The starting design was a 93-residue minibinder directed against YgaV, a putative bacterial helix-turn-helix transcriptional regulator. All structures and outcomes described here were computed, and none was measured.

Target sequence: MLHPEFFKALSDPNRILLLAKLSAGGEPSTVSEAADCCTVDLSVVSRHLATMRDAGVLTAEKRGREVFYSVPYAELAANLRSIADALEACCGPESTHDNERKTDV

Starting binder sequence: GPKKAIIEKIIPKIKENEKEYPKEVQKPIKIFAKTLEENAGSDDDLETVIDKAGTAFDKQFKEDKPKLSKEDIEDAKIAIANIFMIIVDVINQ

Here is the predicted structure of the unmutated complex.
């Protein structure tokens, strides 16, 4: 669930830009559609998308010969939430945990 | 070494996938595969060899693009996307 490869995939400015473009559309995108955002070559865009898919930042679906990439919002949110939960469980103030428990009616 | 073995697995898959495309699109695909073959025994790491093949693909595509139909241009984009899916799939086996 918490993979270093996930954060490494997001450490490249071009991959951040691709993620932002794919997120704005709300629908699966082809390499052609993703490439419109960038001044980089097709092989570079394709490599970035495959890297992001391999790291769990994107999902990929093959429809015939075409590859469609999409943002798995639920998985991304879960990954980020798991980091926040780990920080709270390891190093959070104990009064925070008590308050959350007392407010749970 | 492990790089050469990985490249030897990738190349046949790329060549089989090449047959899915019009002849006008096959030239950059062939150049990708040829560049992998030529560098399989080199001192470069796998990532560098793949970058060289991608650069060679892009150069050939740019030279071909003014003469390609709109449909062939889209097929070239599809082809390179599938090549990188093949590469990732092989690396993760």
């Amino acid at each position: 669930m918490l993979h270093p490869e996930f954060f490494k995939a997001l450490s490249d400015p071009n991959r951040i830009l691709l993620l932002a473009k794919l997120s704005a559309g709300g629908e699966p995108s082809t390499v052609s559609e993703a490439a419109d955002c960038c001044t980089v070559d097709l092989s570079v865009v394709s490599r970035h998308l495959a890297t992001m898919r391999d790291a769990g930042v994107l999902t990929a679906e093959k429809r015939g010969r075409e590859v469609f990439y999409s943002v798995p919002y639920a998985e991304l949110a879960a990954n980020l939430r798991s980091i926040a939960d780990a920080l709270e469980a390891c190093c959070g103030p104990e009064s925070t945990h008590d308050n959350e428990r007392k407010t749970d009616v | 070494g492990p790089k050469k073995a990985i490249i030897e697995k990738i190349i046949p898959k790329i060549k089989e996938n090449e047959k899915e495309y019009p002849k006008e699109v096959q030239k950059p695909i062939k150049i990708f595969a040829k560049t992998l073959e030529e560098n399989a025994g080199s001192d470069d790491d796998l990532e560098t060899v793949i970058d060289k093949a991608g650069t060679a693909f892009d150069k050939q595509f740019k030279e071909d693009k003014p003469k390609l139909s709109k449909e062939d241009i889209e097929d070239a984009k599809i082809a390179i996307a599938n090549i990188f899916m093949i590469i990732v799939d092989v690396i993760n086996q």

The binder met the target through its third and fourth helices. On helix 3, Asp51 and Lys62 formed salt bridges with target Arg47 and Asp41, respectively, while Gly54 and Asp58 hydrogen-bonded to target Ser43. Helix 4 ran from target Ser32 and the Arg65 loop, across the helix bearing Ser43, Ser46 and Arg47, to Arg53 and Asp54. Each variant was built on, and compared with, the best design at that point, termed the template.

## Variant 1: Glu74Tyr and Phe84Lys

The binder bearing Glu74Tyr and Phe84Lys was predicted to underperform the template by a wide margin. On helix 4, Glu74 had only grazed target Ser32, whereas Phe84 had rested against target Ser43, Ser46 and Arg47. The variant could not be placed reliably on the target, and neither mutation could be singled out as the cause.

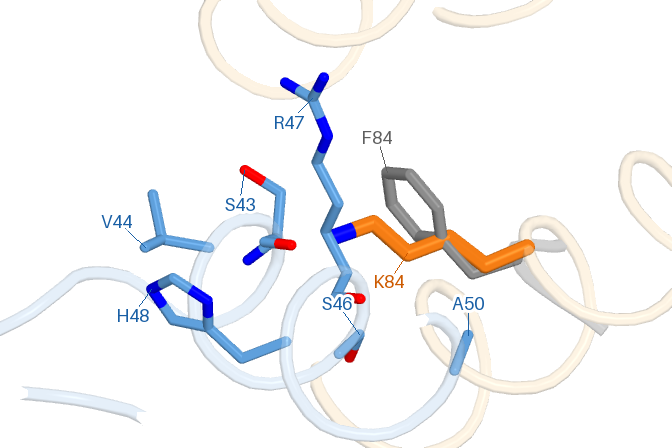
Phe84Lys overlaid on the template's pose near target Ser43, Ser46 and Arg47, with the old side chain in gray, the new in orange and target residues in blue. The close-ups each come from a single predicted structure, whose polar contacts are dashed; some don't hold up in repeat predictions, and the text doesn't count them.

## Variant 2: Val88Ile

Val88Ile was computed to be roughly equivalent to the template. Both side chains lay against target Ala50 and Asp54, so the extra carbon at this helix 4 position appeared to be accommodated without finding a new partner.

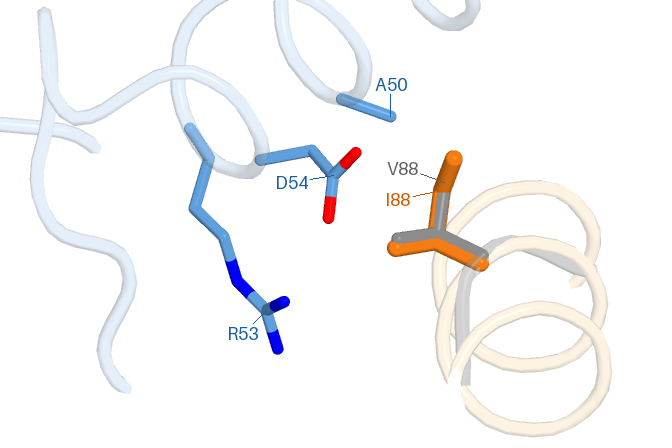
Val88Ile beside target Ala50, Arg53 and Asp54.

## Variant 3: Asp58Lys

Asp58Lys shifted predicted binding unfavorably. Asp58 had sat close to the like-charged target Asp41, an arrangement that lysine might seem to improve. However, the aspartate also hydrogen-bonded to both the backbone and side chain of target Ser43, and the variant had no dependable pose. Those bonds probably mattered more than the repulsion.

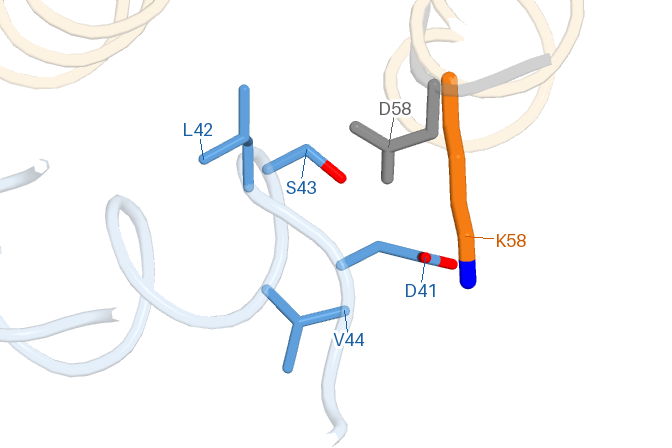
Asp58Lys overlaid on the template's pose near target Asp41, Leu42 and Ser43.

## Variant 4: Glu20Tyr

With Glu20Tyr, modelled binding stayed essentially flat. This helix 1 position went from brushing target Arg65 to forming a backbone hydrogen bond with it, an addition that seemed to matter little. The template was kept.

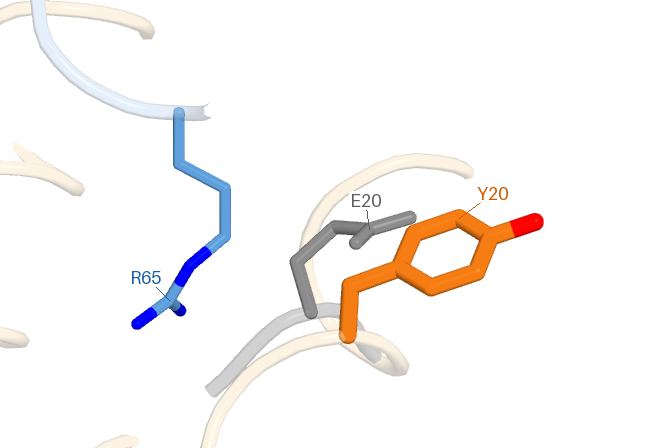
Glu20Tyr beside target Arg65.

## Variant 5: Phe84Arg

Predicted affinity for the Phe84Arg variant stayed about the same. Arginine retained contact with target Ser46 and Arg47 and exchanged Ser43 for Ala50, which binder Val88 no longer touched. Its long side chain may have replaced enough of the ring's packing to offset the like charge of target Arg47. A positive charge here was therefore not sufficient to explain variant 1.

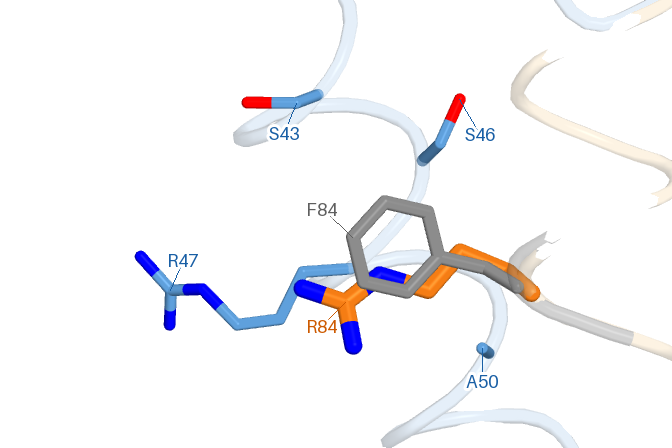
Phe84Arg among target Ser43, Ser46, Arg47 and Ala50.

## Variant 6: Glu47Asp and Phe84Met

Glu47Asp with Phe84Met was predicted to stabilize binding. On helix 3, Glu47 had scarcely reached target Arg47, but the shorter aspartate formed a salt bridge and a backbone hydrogen bond with it. Met84 covered the same target residues as phenylalanine. The new polar contacts offered a plausible explanation, although neither mutation was tested alone. Both entered the template.

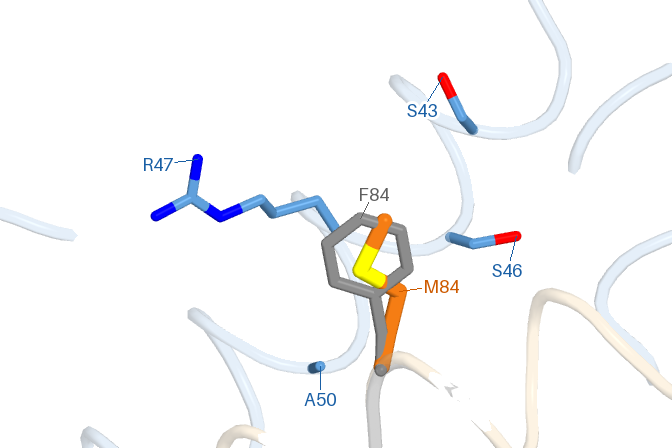
Phe84Met among target Ser43, Ser46, Arg47 and Ala50.

## Variant 7: Lys77Leu and Ile78Val

The binder bearing Lys77Leu and Ile78Val performed far below the template in the prediction. On helix 4, Lys77 had hydrogen-bonded to target Ser32 and leaned on Leu42, while Ile78 had lain against target Arg65 and Glu66. Leucine cannot supply that side-chain bond, and valine has less reach. Either could have contributed, but the pose was too uncertain to tell.

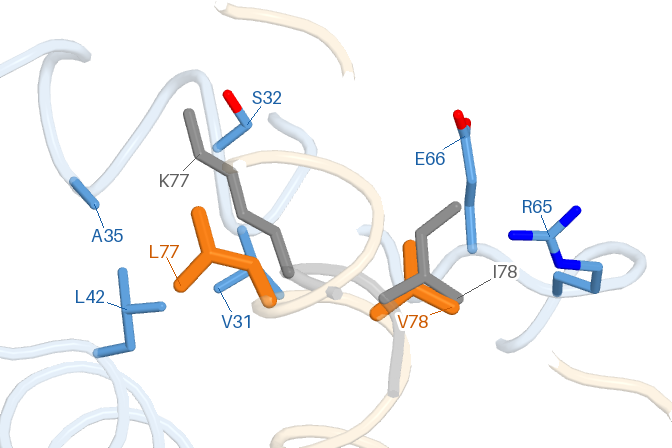
Lys77Leu and Ile78Val near target Ser32, Leu42, Arg65 and Glu66.

## Variant 8: Asp58Lys and Asn82Met

Asp58Lys with Asn82Met was computed to be much worse than the template, and no trustworthy pose emerged. Asn82, on helix 4, had hydrogen-bonded to target Lys62 and the backbone of target Arg65, a role for which methionine is poorly suited. Its loss may have compounded that of the Asp58 bonds to target Ser43.

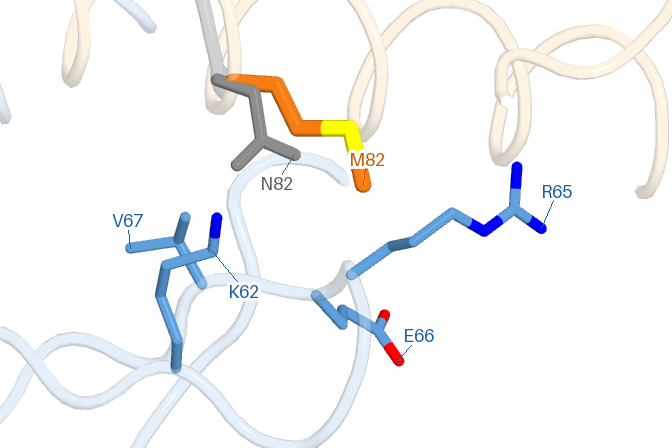
Asn82Met overlaid on the template's pose near target Lys62, Arg65, Glu66 and Val67.

## Variant 9: Glu74Asp and Met84Phe

Glu74Asp and Met84Phe left predicted binding about where it was. In this template Glu74 hydrogen-bonded to target Ser32, whereas the shorter aspartate made no persistent contact. Phe84 resumed its earlier packing, and binder Met85 lost touch with target Val67. Unless the effects cancelled, the Glu74 bond was dispensable and position 84 accepted either hydrophobic residue. The template was unchanged.

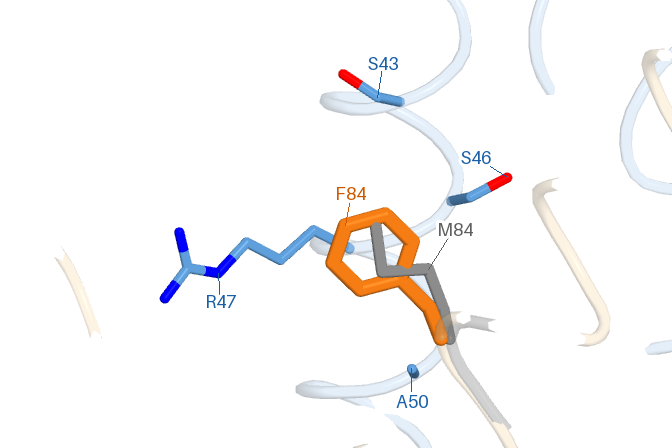
Met84Phe among target Ser43, Ser46, Arg47 and Ala50.

## Variant 10: Met85Glu

With Met85Glu, modelled binding rose sharply. Methionine, on helix 4, had made nonpolar contact with target Arg53, Ala60 and Val67. Glutamate instead formed a salt bridge with target Arg53 and a hydrogen bond to Tyr69, while lying against Ala50 and Tyr69. The site apparently suited a carboxylate able to link the target's helix to its strand. This variant became the template.

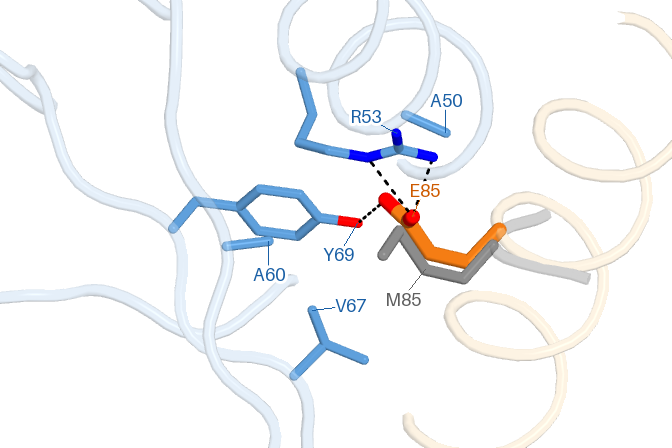
Met85Glu among target Ala50, Arg53, Ala60, Val67 and Tyr69.

## Variant 11: Asp58Lys and Ile80Tyr

Predicted affinity fell steeply with Asp58Lys and Ile80Tyr. Lys58 did form a salt bridge with target Asp41, but gave up the hydrogen bonds to Ser43. On helix 4, Tyr80 touched target Ser43 and Ser46 but, unlike isoleucine, missed Leu42. Binder Gly54, Lys62 and Lys77 also lost their polar contacts with target Ser43, Asp41 and Ser32, respectively. The new charge pair seemed a poor exchange for this network.

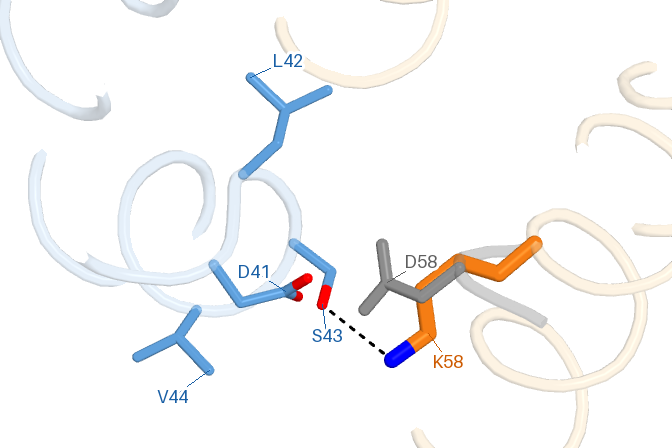
Asp58Lys near target Asp41, Leu42, Ser43 and Val44.

## Variant 12: Phe57Trp and Lys77His

Phe57Trp with Lys77His was predicted to strengthen binding. Phe57, on helix 3, had made no lasting contact, whereas the larger tryptophan reached target Leu42. His77 preserved the hydrogen bond to target Ser32 and the packing against Ser32 and Leu42. Fuller coverage of the leucine may have helped, though the two contributions were not separated. Both mutations were carried forward.

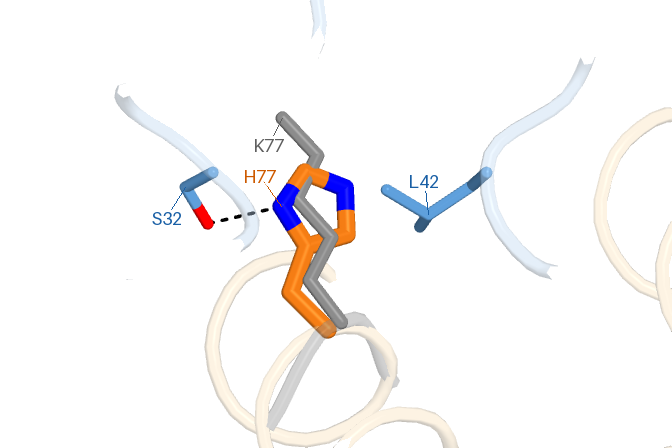
Lys77His beside target Ser32 and Leu42.

## Variant 13: Asp58Leu and Phe61Gln

The binder bearing Asp58Leu and Phe61Gln was predicted to fall far short of the template, and its placement was unreliable. Phe61, on helix 3, by then only skimmed target Leu42. Leucine at 58 removed both the like charge near target Asp41 and the carboxylate that held Ser43. The result again suggested a need for aspartate, although Phe61Gln may have shared responsibility.

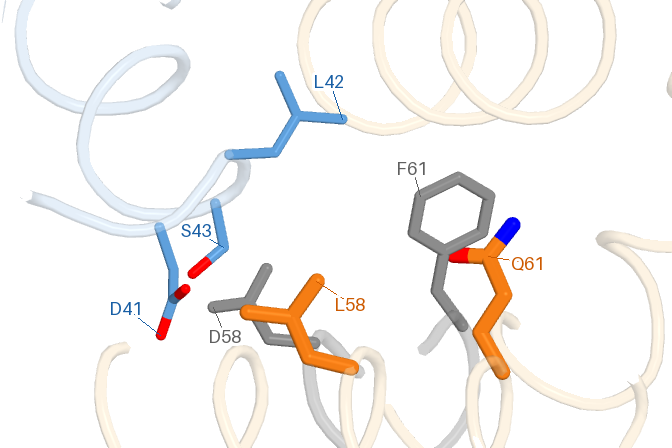
Asp58Leu and Phe61Gln overlaid on the template's pose near target Asp41, Leu42 and Ser43.

## Variant 14: Gly1Ser and Phe61Tyr

Gly1Ser with Phe61Tyr was computed to be on a par with the template. The binder's N-terminal residue had no stable contact in either form, and Tyr61 remained as marginal to target Leu42 as phenylalanine had been. Neither mutation was retained.

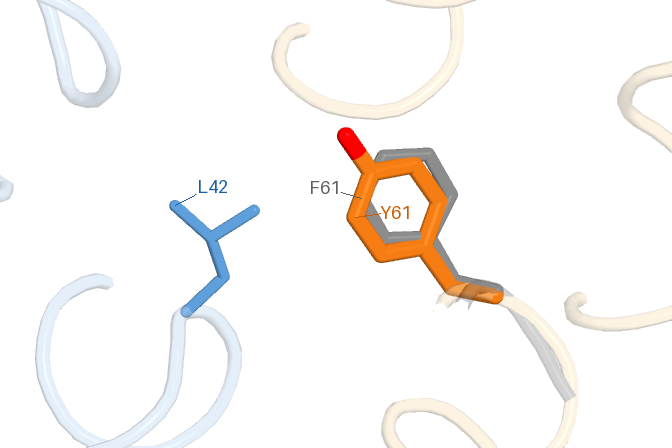
Phe61Tyr beside target Leu42.

## Variant 15: Ile78Lys and Ile80Tyr

Ile78Lys and Ile80Tyr shifted predicted binding unfavorably. Lys78 gained a salt bridge with target Glu66 but lost contact with Arg65, and Tyr80 again missed target Leu42. Binder Trp57 moved from target Leu42 to Ser43, Asp58 stopped packing against target Asp41, and Gly54 lost its bond to target Ser43. New contacts from binder Glu85 to target Val67 and binder Val88 to target Arg53 did not compensate. The Gly54 bond vanished in both Tyr80 variants, hinting that the ring crowded this region.

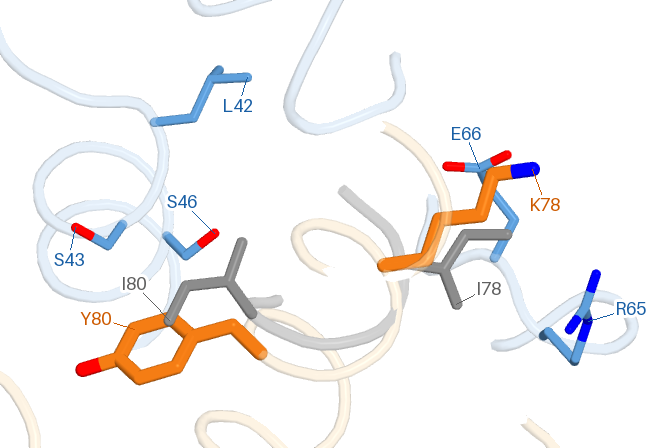
Ile80Tyr and Ile78Lys near target Leu42, Ser43, Ser46, Arg65 and Glu66.

## Variant 16: Ile50Glu and Glu85Asp

With Ile50Glu and Glu85Asp, modelled binding dropped markedly. On helix 3, Glu50 replaced isoleucine's packing against target Arg47 with a salt bridge. Asp85 kept the bridge to target Arg53 but lost contact with Ala50 and Tyr69, including the hydrogen bond. Aspartate was probably too short, although placing another acid near binder Asp47 and Asp51 may also have been costly.

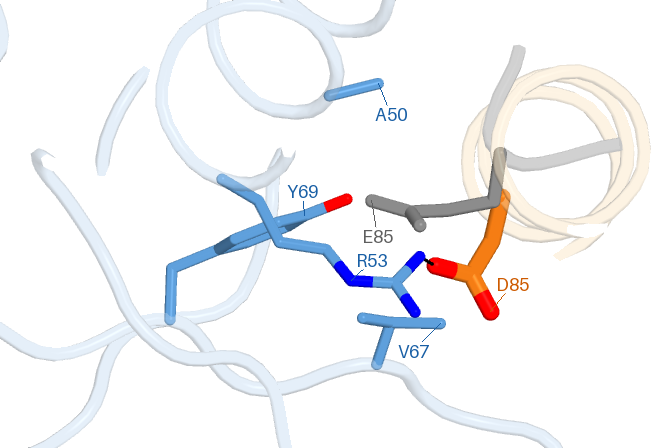
Glu85Asp near target Ala50, Arg53, Val67 and Tyr69.

## Variant 17: Ile78Met

Predicted affinity for the Ile78Met variant was essentially unchanged. Methionine lay against target Arg65 and Glu66 as isoleucine had, suggesting that this position did not require a branched side chain. Ile78 remained in the template.

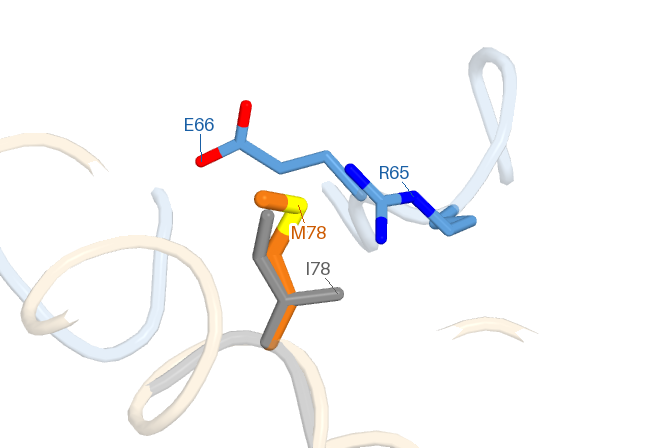
Ile78Met beside target Arg65 and Glu66.

## The final design and the preferences of YgaV

The best design overall was variant 12, which differed from the start by Glu47Asp, Phe57Trp, Lys77His, Phe84Met and Met85Glu. Its interface was modelled with confidence, and its predicted binding was far better than that of the starting design.

Final binder sequence: GPKKAIIEKIIPKIKENEKEYPKEVQKPIKIFAKTLEENAGSDDDLDTVIDKAGTAWDKQFKEDKPKLSKEDIEDAHIAIANIMEIIVDVINQ

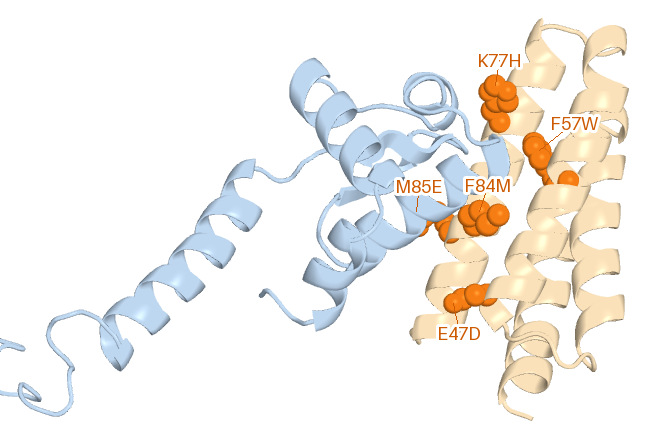
The final complex, with the target in pale blue, the binder in pale orange and side chains that differ from the start as orange spheres.

The predictions favored a binder with precisely placed acids. The clearest case was glutamate at 85, long enough to engage both target Arg53 and Tyr69. Aspartate at 58 held target Ser43 despite the neighboring Asp41, and every variant that replaced it fared worse. Binder Asp47 and Asp51 paired with target Arg47, while Asp75 and Asp89 paired with target Arg65 and Arg53, although their individual contributions were not established.

Around these charges, the favored design covered target Leu42 with Trp57 and Ile80, and kept hydrogen-bonding side chains at 77 for target Ser32 and at 82 for target Lys62 and the Arg65 backbone. There was latitude for methionine or phenylalanine at 84, isoleucine or methionine at 78, valine or isoleucine at 88, and either phenylalanine or tyrosine at 61.

The predictions argued against replacing Asp58 and, on the weaker evidence of paired mutations, against tyrosine at 80, a shortened acid at 85, and nonpolar residues at 77 or 82. They also disfavored variants that gained a salt bridge at the expense of existing packing or hydrogen bonds to the target.